# A nanobody against a PRD domain-containing protein

The nanobody covers a mostly helical surface on a PRD domain-containing protein from Ligilactobacillus acidipiscis. Aromatic and aliphatic side chains lie there among histidines and arginines, beside a partly acidic loop. All structures and effects on binding described here come from computation, not experiment.

Target sequence: MDSLYLIEKRTGIRLPKSELTFLTYHYVDAQNNSEGTIQSAKLAELTNRAIEIVQYHYQLILDQNSANYVRFVTHLRFFILRQLHQGSEEVPKVDPQLLAIVKENYKKAFQGAQKVGKMLIEIMGCQVSEEELFYLTLHIDRVTRRQ

Starting nanobody: DVQLVESGGGLVQAGGSLRVSCAASGRTAILFAAGWFRQAPGKEREFVAAIKLSSGSTYYADSVKGRFTISRDSAKNTVYLQMNSLKPEDTAVYYCAAILGPFSPGFYSPNFYDYWGQGTQVTVSS

Folding the sequences together gives this model.
Amino acid sequence: MDSLYLIEKRTGIRLPKSELTFLTYHYVDAQNNSEGTIQSAKLAELTNRAIEIVQYHYQLILDQNSANYVRFVTHLRFFILRQLHQGSEEVPKVDPQLLAIVKENYKKAFQGAQKVGKMLIEIMGCQVSEEELFYLTLHIDRVTRRQ
Amino acid sequence: DVQLVESGGGLVQAGGSLRVSCAASGRTAILFAAGWFRQAPGKEREFVAAIKLSSGSTYYADSVKGRFTISRDSAKNTVYLQMNSLKPEDTAVYYCAAILGPFSPGFYSPNFYDYWGQGTQVTVSS
């Protein structure tokens, strides 16, 4: 490491690991280097595909001007980044009782999340944990409710 | 769905104390964290404090550390912000917010929060 360590050294601030990961991706993208540019383009492509999967699954078009859409895209980009980089340390096991609630009460959104996960497996060879699908399910449900 | 309702705002003299509350209703079992943001006229919405609902771990903006305390009552699905040693610059609309999921990328940016209350006005007179 590298840029995370440098940020802490320069600022004298200790941040939670998740916040440092977020800042690192934004900092790398802002540098506009050729490898960072390739990763940004791949992220954008996968993000757009995931949005299309959700829209087709729900037979709707998301309102790109809404705050819910902006939040959804933010969470979706982080979801995809975590899968691309493997080894996110902040993915705790989900209570089986909560998993059952999600599968039953958010069934359509869970199916949408599974389709997004399948796309990532097919394109990138990534594995998507049940905890990650749970995360994505909640955000798909939020963005698809009564825009 | 989740609904958040703030209460407890009002007018208070500098140096005083005030407690604001955020009651959550609906499908609250899916919430990972709750927090408070504030917005003064003409300024950006600013992070104040957050709490992880499972562990009770707390996070504070530097400007409020030592003066404000975030807490929760899980039985009532309510999060509190105790504000002590209030200053005129604490005057703002205080918003309750909540994060969906089993985890979050962070707590400090409004972009990570999925549900928002309508806000409660806190006015600190000099």
């Amino acid at each position: 490491m590298d840029s995370l360590y440098l940020i802490e050294k320069r600022t004298g601030i200790r941040l939670p690991k998740s916040e440092l990961t977020f800042l690192t991706y934004h900092y790398v993208d802002a540098q506009n280097n050729s490898e960072g540019t390739i990763q940004s383009a791949k992220l954008a492509e996968l993000t757009n595909r995931a949005i299309e999967i959700v829209q087709y699954h729900y037979q709707l078009i998301l309102d790109q001007n809404s705050a819910n859409y902006v939040r959804f895209v933010t969470h979706l980009r982080f979801f995809i980044l975590r899968q691309l980089h493997q080894g996110s340390e902040e993915v705790p096991k989900v209570d089986p009782q909560l998993l059952a609630i999600v599968k039953e009460n958010y069934k359509k959104a869970f199916q949408g999340a599974q389709k997004v996960g399948k796309m990532l497996i097919e394109i990138m060879g990534c594995q998507v944990s049940e905890e990650e699908l749970f995360y994505l399910t909640l955000h798909i449900d939020r963005v698809t409710r009564r825009q | 769905d989740v609904q958040l309702v703030e209460s407890g705002g009002g007018l208070v003299q500098a140096g005083g104390s005030l407690r604001v509350s955020c009651a959550a209703s609906g499908r609250t079992a899916i919430l990972f964290a709750a927090g408070w943001f504030r917005q003064a006229p003409g300024k950006e919405r600013e992070f104040v404090a957050a709490i992880k609902l499972s562990s009770g771990s707390t996070y504070y903006a530097d400007s409020v550390k030592g003066r404000f305390t975030i807490s929760r009552d899980s039985a009532k699905n309510t999060v509190y912000l105790q504000m002590n040693s209030l200053k005129p610059e604490d005057t703002a609309v205080y918003y309750c917010a909540a994060i969906l999921g089993p985890f979050s990328p962070g707590f400090y940016s409004p972009n990570f929060y999925d549900y928002w209350g309508q806000g409660t006005q806190v006015t600190v007179s000099s």

Residues are numbered sequentially along each chain, not by an antibody scheme. At the start, binder Ile30 in CDR1 touches target Leu138, while CDR3 supplies most of the interface, reaching target Arg71, His75, Phe78 and the helix from Phe134 to Arg142. Each variant is built on and compared with the reference, the best design up to that point.

## The His75 and Arg142 helices

Phe32Tyr in CDR1 and Phe112Ile in CDR3 together give a predicted gain. Binder Phe112 only grazes target His75, whereas Ile112 makes a backbone hydrogen bond to it. Tyr32 brushes target Pro92, where Phe32 has no stable partner. The pose shifts, bringing binder Phe103 against target His75 and Phe79. A smaller residue at 112 may let CDR3 settle closer, though neither change is tested alone. Both are carried forward.

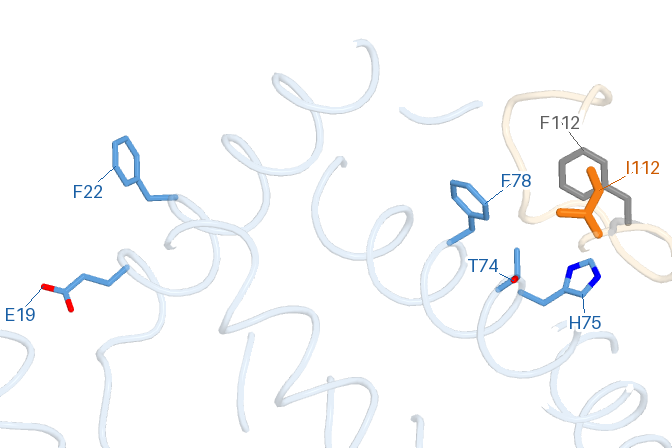
Phe112Ile near target Thr74, His75 and Phe78, with the old side chain gray, the new one orange and target residues blue. Only one of the repeated predictions is pictured each time, with dashes for its possible hydrogen bonds; a bond that most other predictions lack is treated as absent in the text.

With Leu100Tyr and Tyr115Phe, both in CDR3, predicted affinity decreases sharply. In the reference, binder Leu100 lies against target Leu138 and His139, with a backbone hydrogen bond to the latter, and binder Tyr115 rests on target Arg142. The variant cannot be placed reliably, so crowding by a ring at 100 and loss of the hydroxyl at 115 are only possible causes.

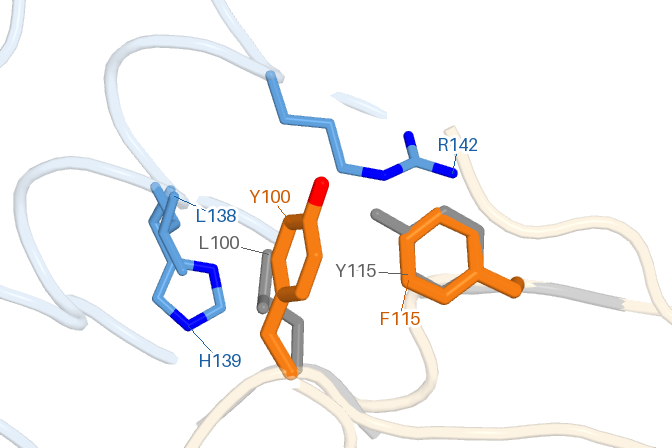
Leu100Tyr and Tyr115Phe laid onto the earlier design's pose, beside target Leu138, His139 and Arg142.

The CDR3 pair Ile112His and Asp114Glu is computed to be strongly unfavorable. Both original residues hydrogen-bond to target His75, Ile112 through the backbone, and Asp114 also has a backbone bond to target Arg142. No dependable model of the variant emerges. A polar ring and a longer acid may disturb the close spacing around His75.

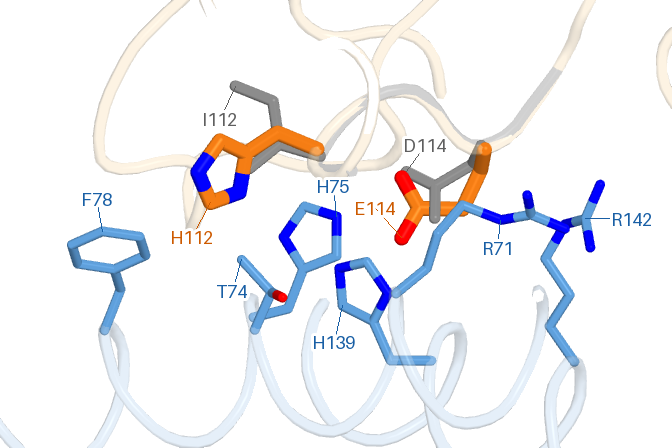
Asp114Glu and Ile112His overlaid on the earlier pose, with target Arg71, His75, Phe78 and Arg142.

Ile30Thr in CDR1 with Tyr115Trp in CDR3 brings a predicted loss. Thr30 keeps the contact with target Leu138 and adds Phe134, while Trp115 lies on target Arg142 as tyrosine does. Binder Asp114 gains a salt bridge to target Arg71, and binder Phe103 leaves target Arg82. These contacts do not clearly explain the loss.

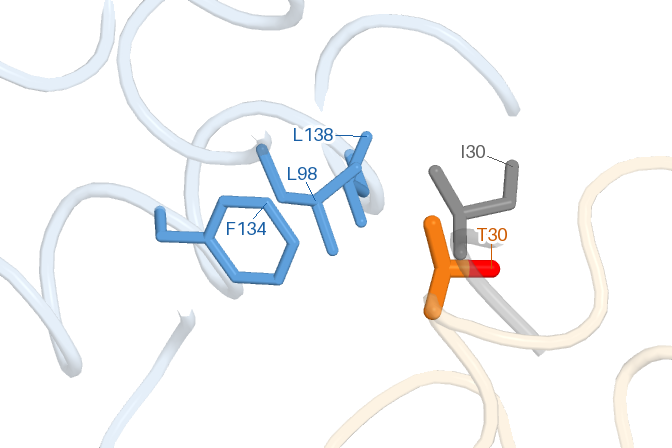
Ile30Thr beside target Leu98, Phe134 and Leu138.

Combining Phe103Tyr and Tyr115His in CDR3 is predicted to be severely damaging. In this reference, binder Phe103 is surrounded by target residues including His75, Phe78, Phe79, Tyr135 and Leu136. Burying a hydroxyl there could be costly, and histidine at 115 would offer target Arg142 a smaller ring than tyrosine does. With no trustworthy pose for the variant, both ideas remain inferences.

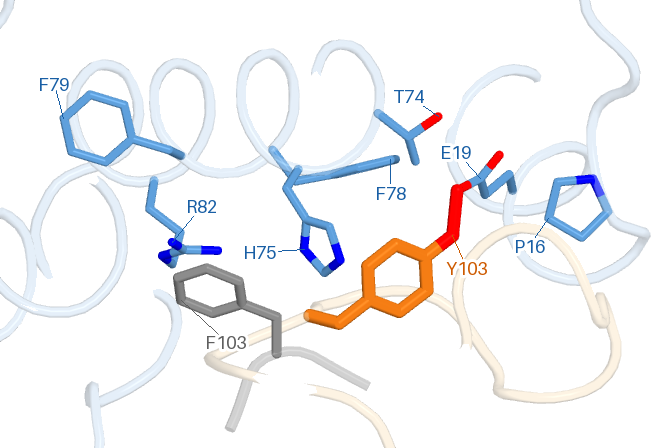
Phe103Tyr with target His75, Phe78, Phe79 and Arg82.

## The Phe134 patch and the Arg82 region

When Ile30Phe in CDR1 joins Ser104Gly and Ser109Asp in CDR3, predicted affinity increases. Ile30 reaches only target Leu138, but Phe30 also covers Leu98, Val102 and Phe134, a nonpolar patch suited to its ring. Ser104 leans on target Phe78, whereas Gly104 forms a backbone hydrogen bond to target Arg82, perhaps helped by glycine's flexibility. Position 109 goes from no regular contact to a light touch on target Thr74.

The binder repositions, and its Phe103 leaves target His75 and Phe78. The contacts point to positions 30 and 104 without separating their effects. All three changes enter the reference.

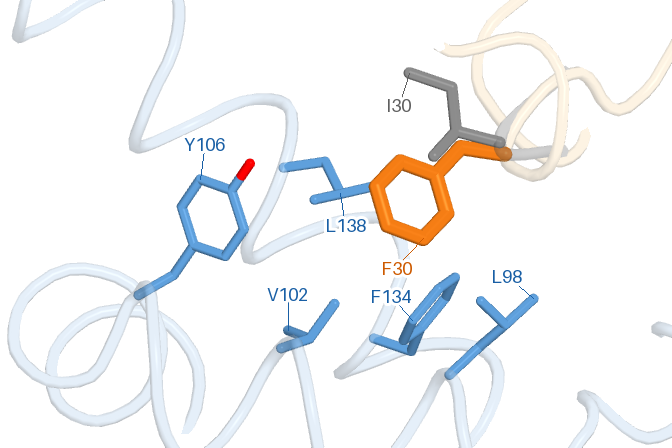
Ile30Phe, with the old binder laid onto the new pose, among target Leu98, Val102, Phe134 and Leu138.

Arg27Leu in CDR1 plus Pro102Trp in CDR3 is computed to be unfavorable. Leu27 loses the arginine's hydrogen bond to target Tyr106 and finds no lasting replacement. Trp102 retains the proline's contacts with target Arg82 and Tyr135 but gives up Val91, and the pose moves. The missing bond or the loss of proline's restraint on the loop could be responsible.

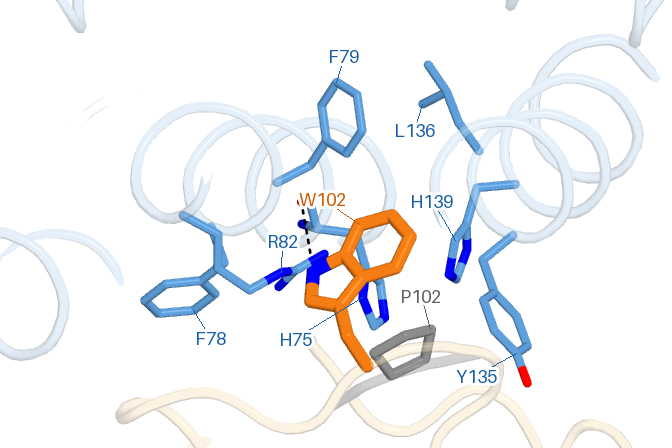
Pro102Trp near target Phe78, Arg82 and Tyr135.

## The CDR3 flanks at Arg71, His139 and Arg142

For Tyr59Leu in CDR2 with Tyr113His and Tyr115Leu in CDR3, the result is a predicted loss. Leu59 lacks the tyrosine's contact with target Pro16. Tyr115 both packs against and hydrogen-bonds to target Arg142, which Leu115 scarcely reaches. His113 turns a faint contact with target Arg71 into a backbone hydrogen bond, but in the shifted pose binder Leu100 loses its packing on target Leu138 and His139. The new bond apparently cannot make up for these losses.

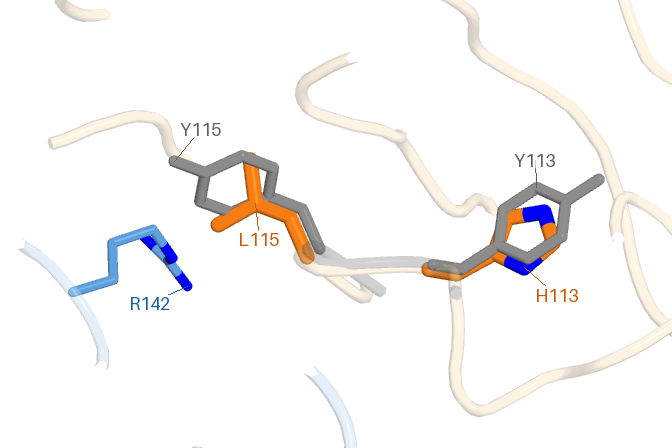
Tyr113His and Tyr115Leu with target Arg142.

The CDR3 changes Leu100Arg, Pro105Gln and Gly106Thr produce a large predicted loss. In the reference, Leu100 sits against target Leu138, His139 and Arg142, Pro105 meets target Glu19, Phe22 and Phe78, and Gly106 skims Phe78. The variant's placement is too uncertain to interpret. Arginine would bring positive charge near Arg142, and replacing both proline and glycine could reshape the loop.

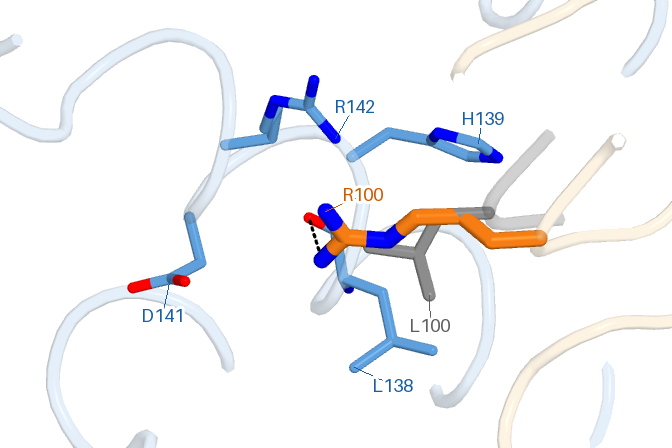
Leu100Arg beside target Leu138, His139, Asp141 and Arg142.

After Arg27Phe in CDR1 and Asp114Phe in CDR3, predicted affinity decreases steeply. Phe27 trades the hydrogen bond to target Tyr106 for packing on Leu98. Phe114 touches target Arg71, His75, His139 and Arg142 in an altered pose, but the aspartate's hydrogen bonds to His75 and Arg142 are gone. This cluster of arginines and histidines probably suits a small acid better than a nonpolar ring, even one that touches more of it.

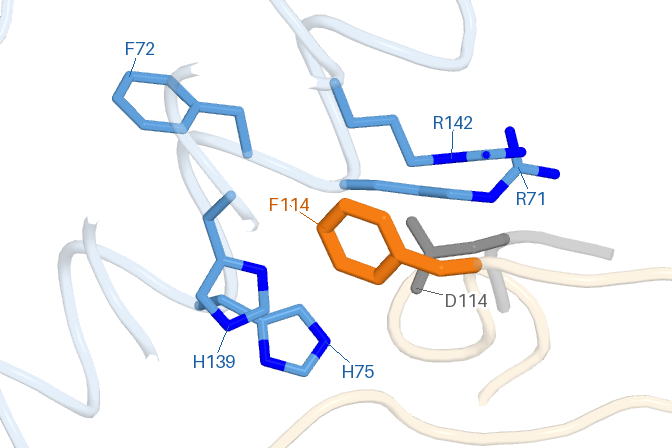
Asp114Phe among target Arg71, His75, His139 and Arg142.

## CDR1 at Phe134 and Tyr135

Phe30Leu in CDR1 with Phe107Tyr in CDR3 is predicted to be advantageous. Leu30 keeps target Phe134 and exchanges Leu98, Val102 and Leu138 for Tyr135. Phe107 lies on target Leu15, Pro16 and Glu19, whereas Tyr107 has no persistent contact. As the pose adjusts, binder Tyr32 gains target Val91 and binder Asp114 gains target Arg71, while binder Arg27 loses its bond to target Tyr106. Both changed residues shed contacts, so the benefit may lie in the overall fit. This variant becomes the reference.

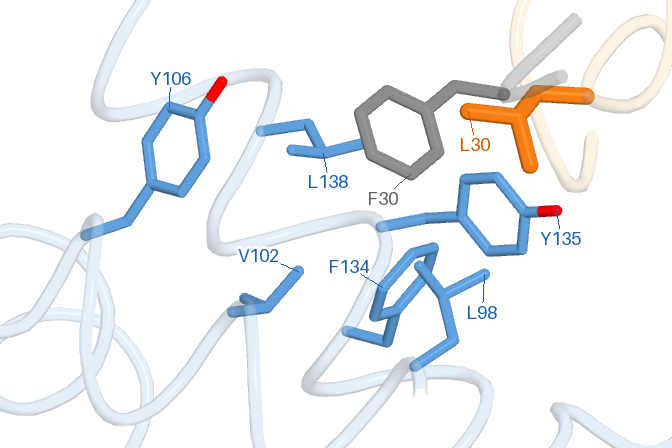
Phe30Leu with target Leu98, Phe134, Tyr135 and Leu138.

Leu30Phe in CDR1 and Ile99Ala in CDR3 leave predicted affinity essentially unchanged. Phe30 recovers target Leu98 and Leu138 at the expense of Tyr135. Ile99 has only a marginal contact with target His75, which alanine drops. Either hydrophobic residue seems workable at 30, and the reference keeps Leu30 and Ile99.

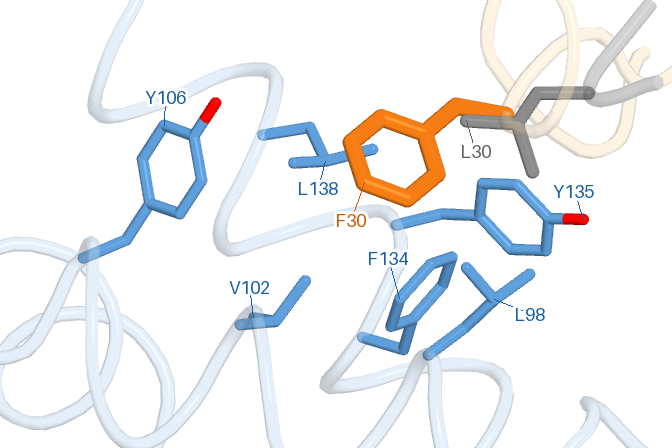
Leu30Phe beside target Leu98, Val102, Phe134, Tyr135 and Leu138.

Pairing Leu30Ile in CDR1 with Asn111Gly in CDR3 is computed to be unfavorable. Ile30 contacts target Leu138 instead of Phe134 and Tyr135. Asn111 rests on target Val70 and Thr74, while Gly111 only grazes Arg71 and Thr74. The pose shifts and binder Pro105 loses target Leu81. Different branching at 30 and the missing side chain at 111 may both contribute.

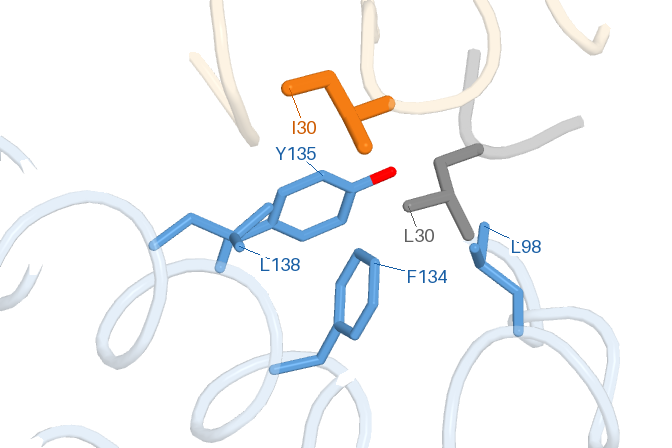
Leu30Ile near target Phe134, Tyr135 and Leu138.

## The Glu89 loop and its neighboring helices

Pro102Tyr and Asn111Leu, both in CDR3, are predicted to be highly damaging. Pro102 fits against target Val91 and Tyr135, whereas Tyr102 lies on Arg82 and Pro92 and hydrogen-bonds to Glu89. Leu111 keeps the asparagine's partners, target Val70 and Thr74. In the displaced pose, binder Leu30 loses target Tyr135 and binder Tyr32 loses target Val91. The rearrangement suggests that replacing proline is the larger problem, and a new salt bridge from binder Asp114 to target Arg142 does not offset the damage.

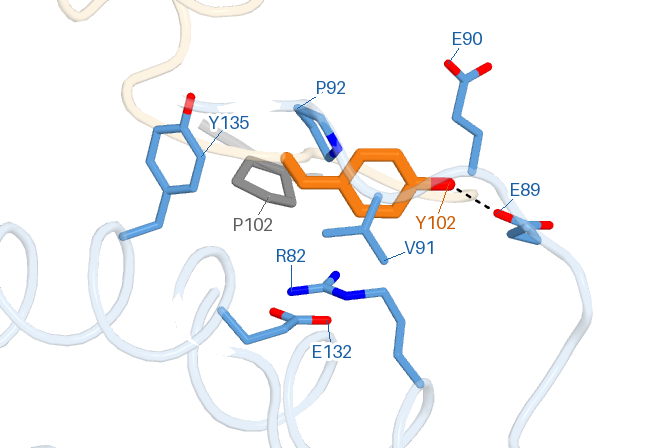
Pro102Tyr with target Arg82, Glu89, Val91, Pro92 and Tyr135.

Leu30Ser and Tyr32Met in CDR1, with Ile112Leu in CDR3, are predicted to be tolerated, with no clear gain or loss. Ser30 reduces the packing on target Phe134 and Tyr135 to light contact, and Met32 holds target Pro92 and Tyr135 but not Val91. Leu112 reproduces the isoleucine's packing on target Thr74, His75 and Phe78, along with the backbone bond. CDR1 appears to have some latitude when these CDR3 contacts survive. The reference stays as it is.

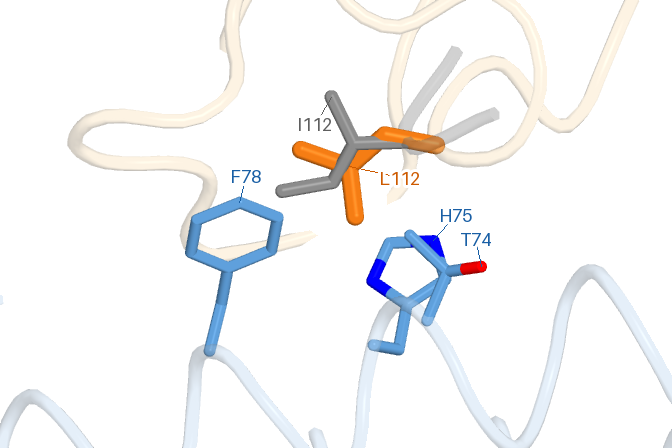
Ile112Leu against target Thr74, His75 and Phe78.

With Leu30Phe in CDR1 and Phe103Leu in CDR3, there is a large predicted loss. Phe30 again swaps target Tyr135 for Leu98 and Leu138. In this reference Phe103 makes a backbone hydrogen bond to target Glu89, which Leu103 hardly touches, and binder Tyr32 also loses target Val91 and Tyr135. Since Leu30Phe is tolerated alongside Ile99Ala, Phe103Leu is the likelier cause, perhaps because the ring helps shape the loop.

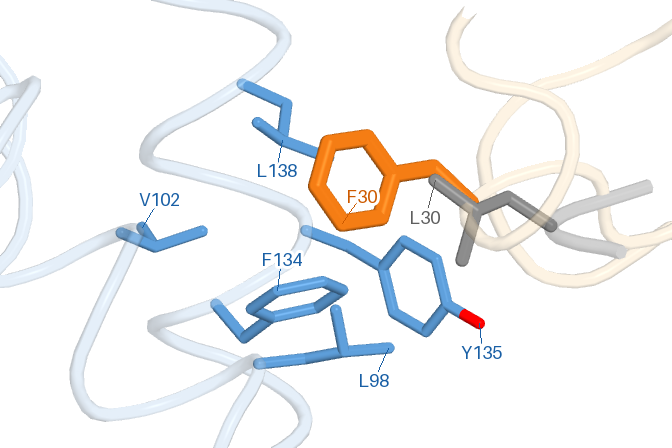
Leu30Phe among target Leu98, Val102, Phe134, Tyr135 and Leu138.

## The whole interface

The best design is the reference established by Phe30Leu and Phe107Tyr. Relative to the start it carries Ile30Leu, Phe32Tyr, Ser104Gly, Phe107Tyr, Ser109Asp and Phe112Ile. Together they give a large predicted gain, with moderate confidence in the modelled interface.

Its sequence: DVQLVESGGGLVQAGGSLRVSCAASGRTALLYAAGWFRQAPGKEREFVAAIKLSSGSTYYADSVKGRFTISRDSAKNTVYLQMNSLKPEDTAVYYCAAILGPFGPGYYDPNIYDYWGQGTQVTVSS

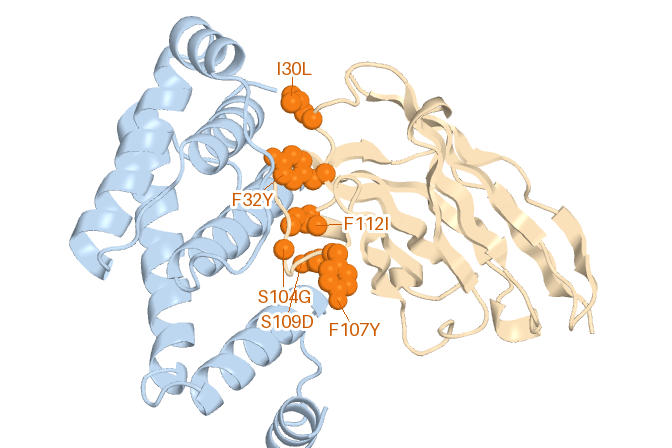
The whole final complex, with the target pale blue, the binder pale orange and side chains that differ from the start as orange spheres.

The predictions favor an interface carried by CDR3, although each preference is inferred from combined changes. Along the His75 helix, they favor isoleucine or leucine at binder 112, a small acid at 114 to bond with target His75, and Asn111 against target Val70 and Thr74. On the other helix, they favor binder Leu100 at target Leu138 and His139, and binder Tyr115 at target Arg142. In the middle of CDR3, they favor keeping Pro102, Phe103, Gly104 and Pro105, which pack on target Phe78, Val91 and Tyr135 and make backbone bonds to target Arg82 and Glu89.

CDR1 is more permissive. Leucine or phenylalanine at 30 suits the target's Phe134 patch and Tyr32 suits its Pro92 loop, but serine and methionine at these positions are tolerated in one combination.

The predictions argue against large rings at 102, tyrosine or arginine at 100, and replacing Phe103, Asp114 or Tyr115, even with similar residues. They also give little reason to add bulk for extra contacts when it costs existing hydrogen bonds or alters the shape of CDR3.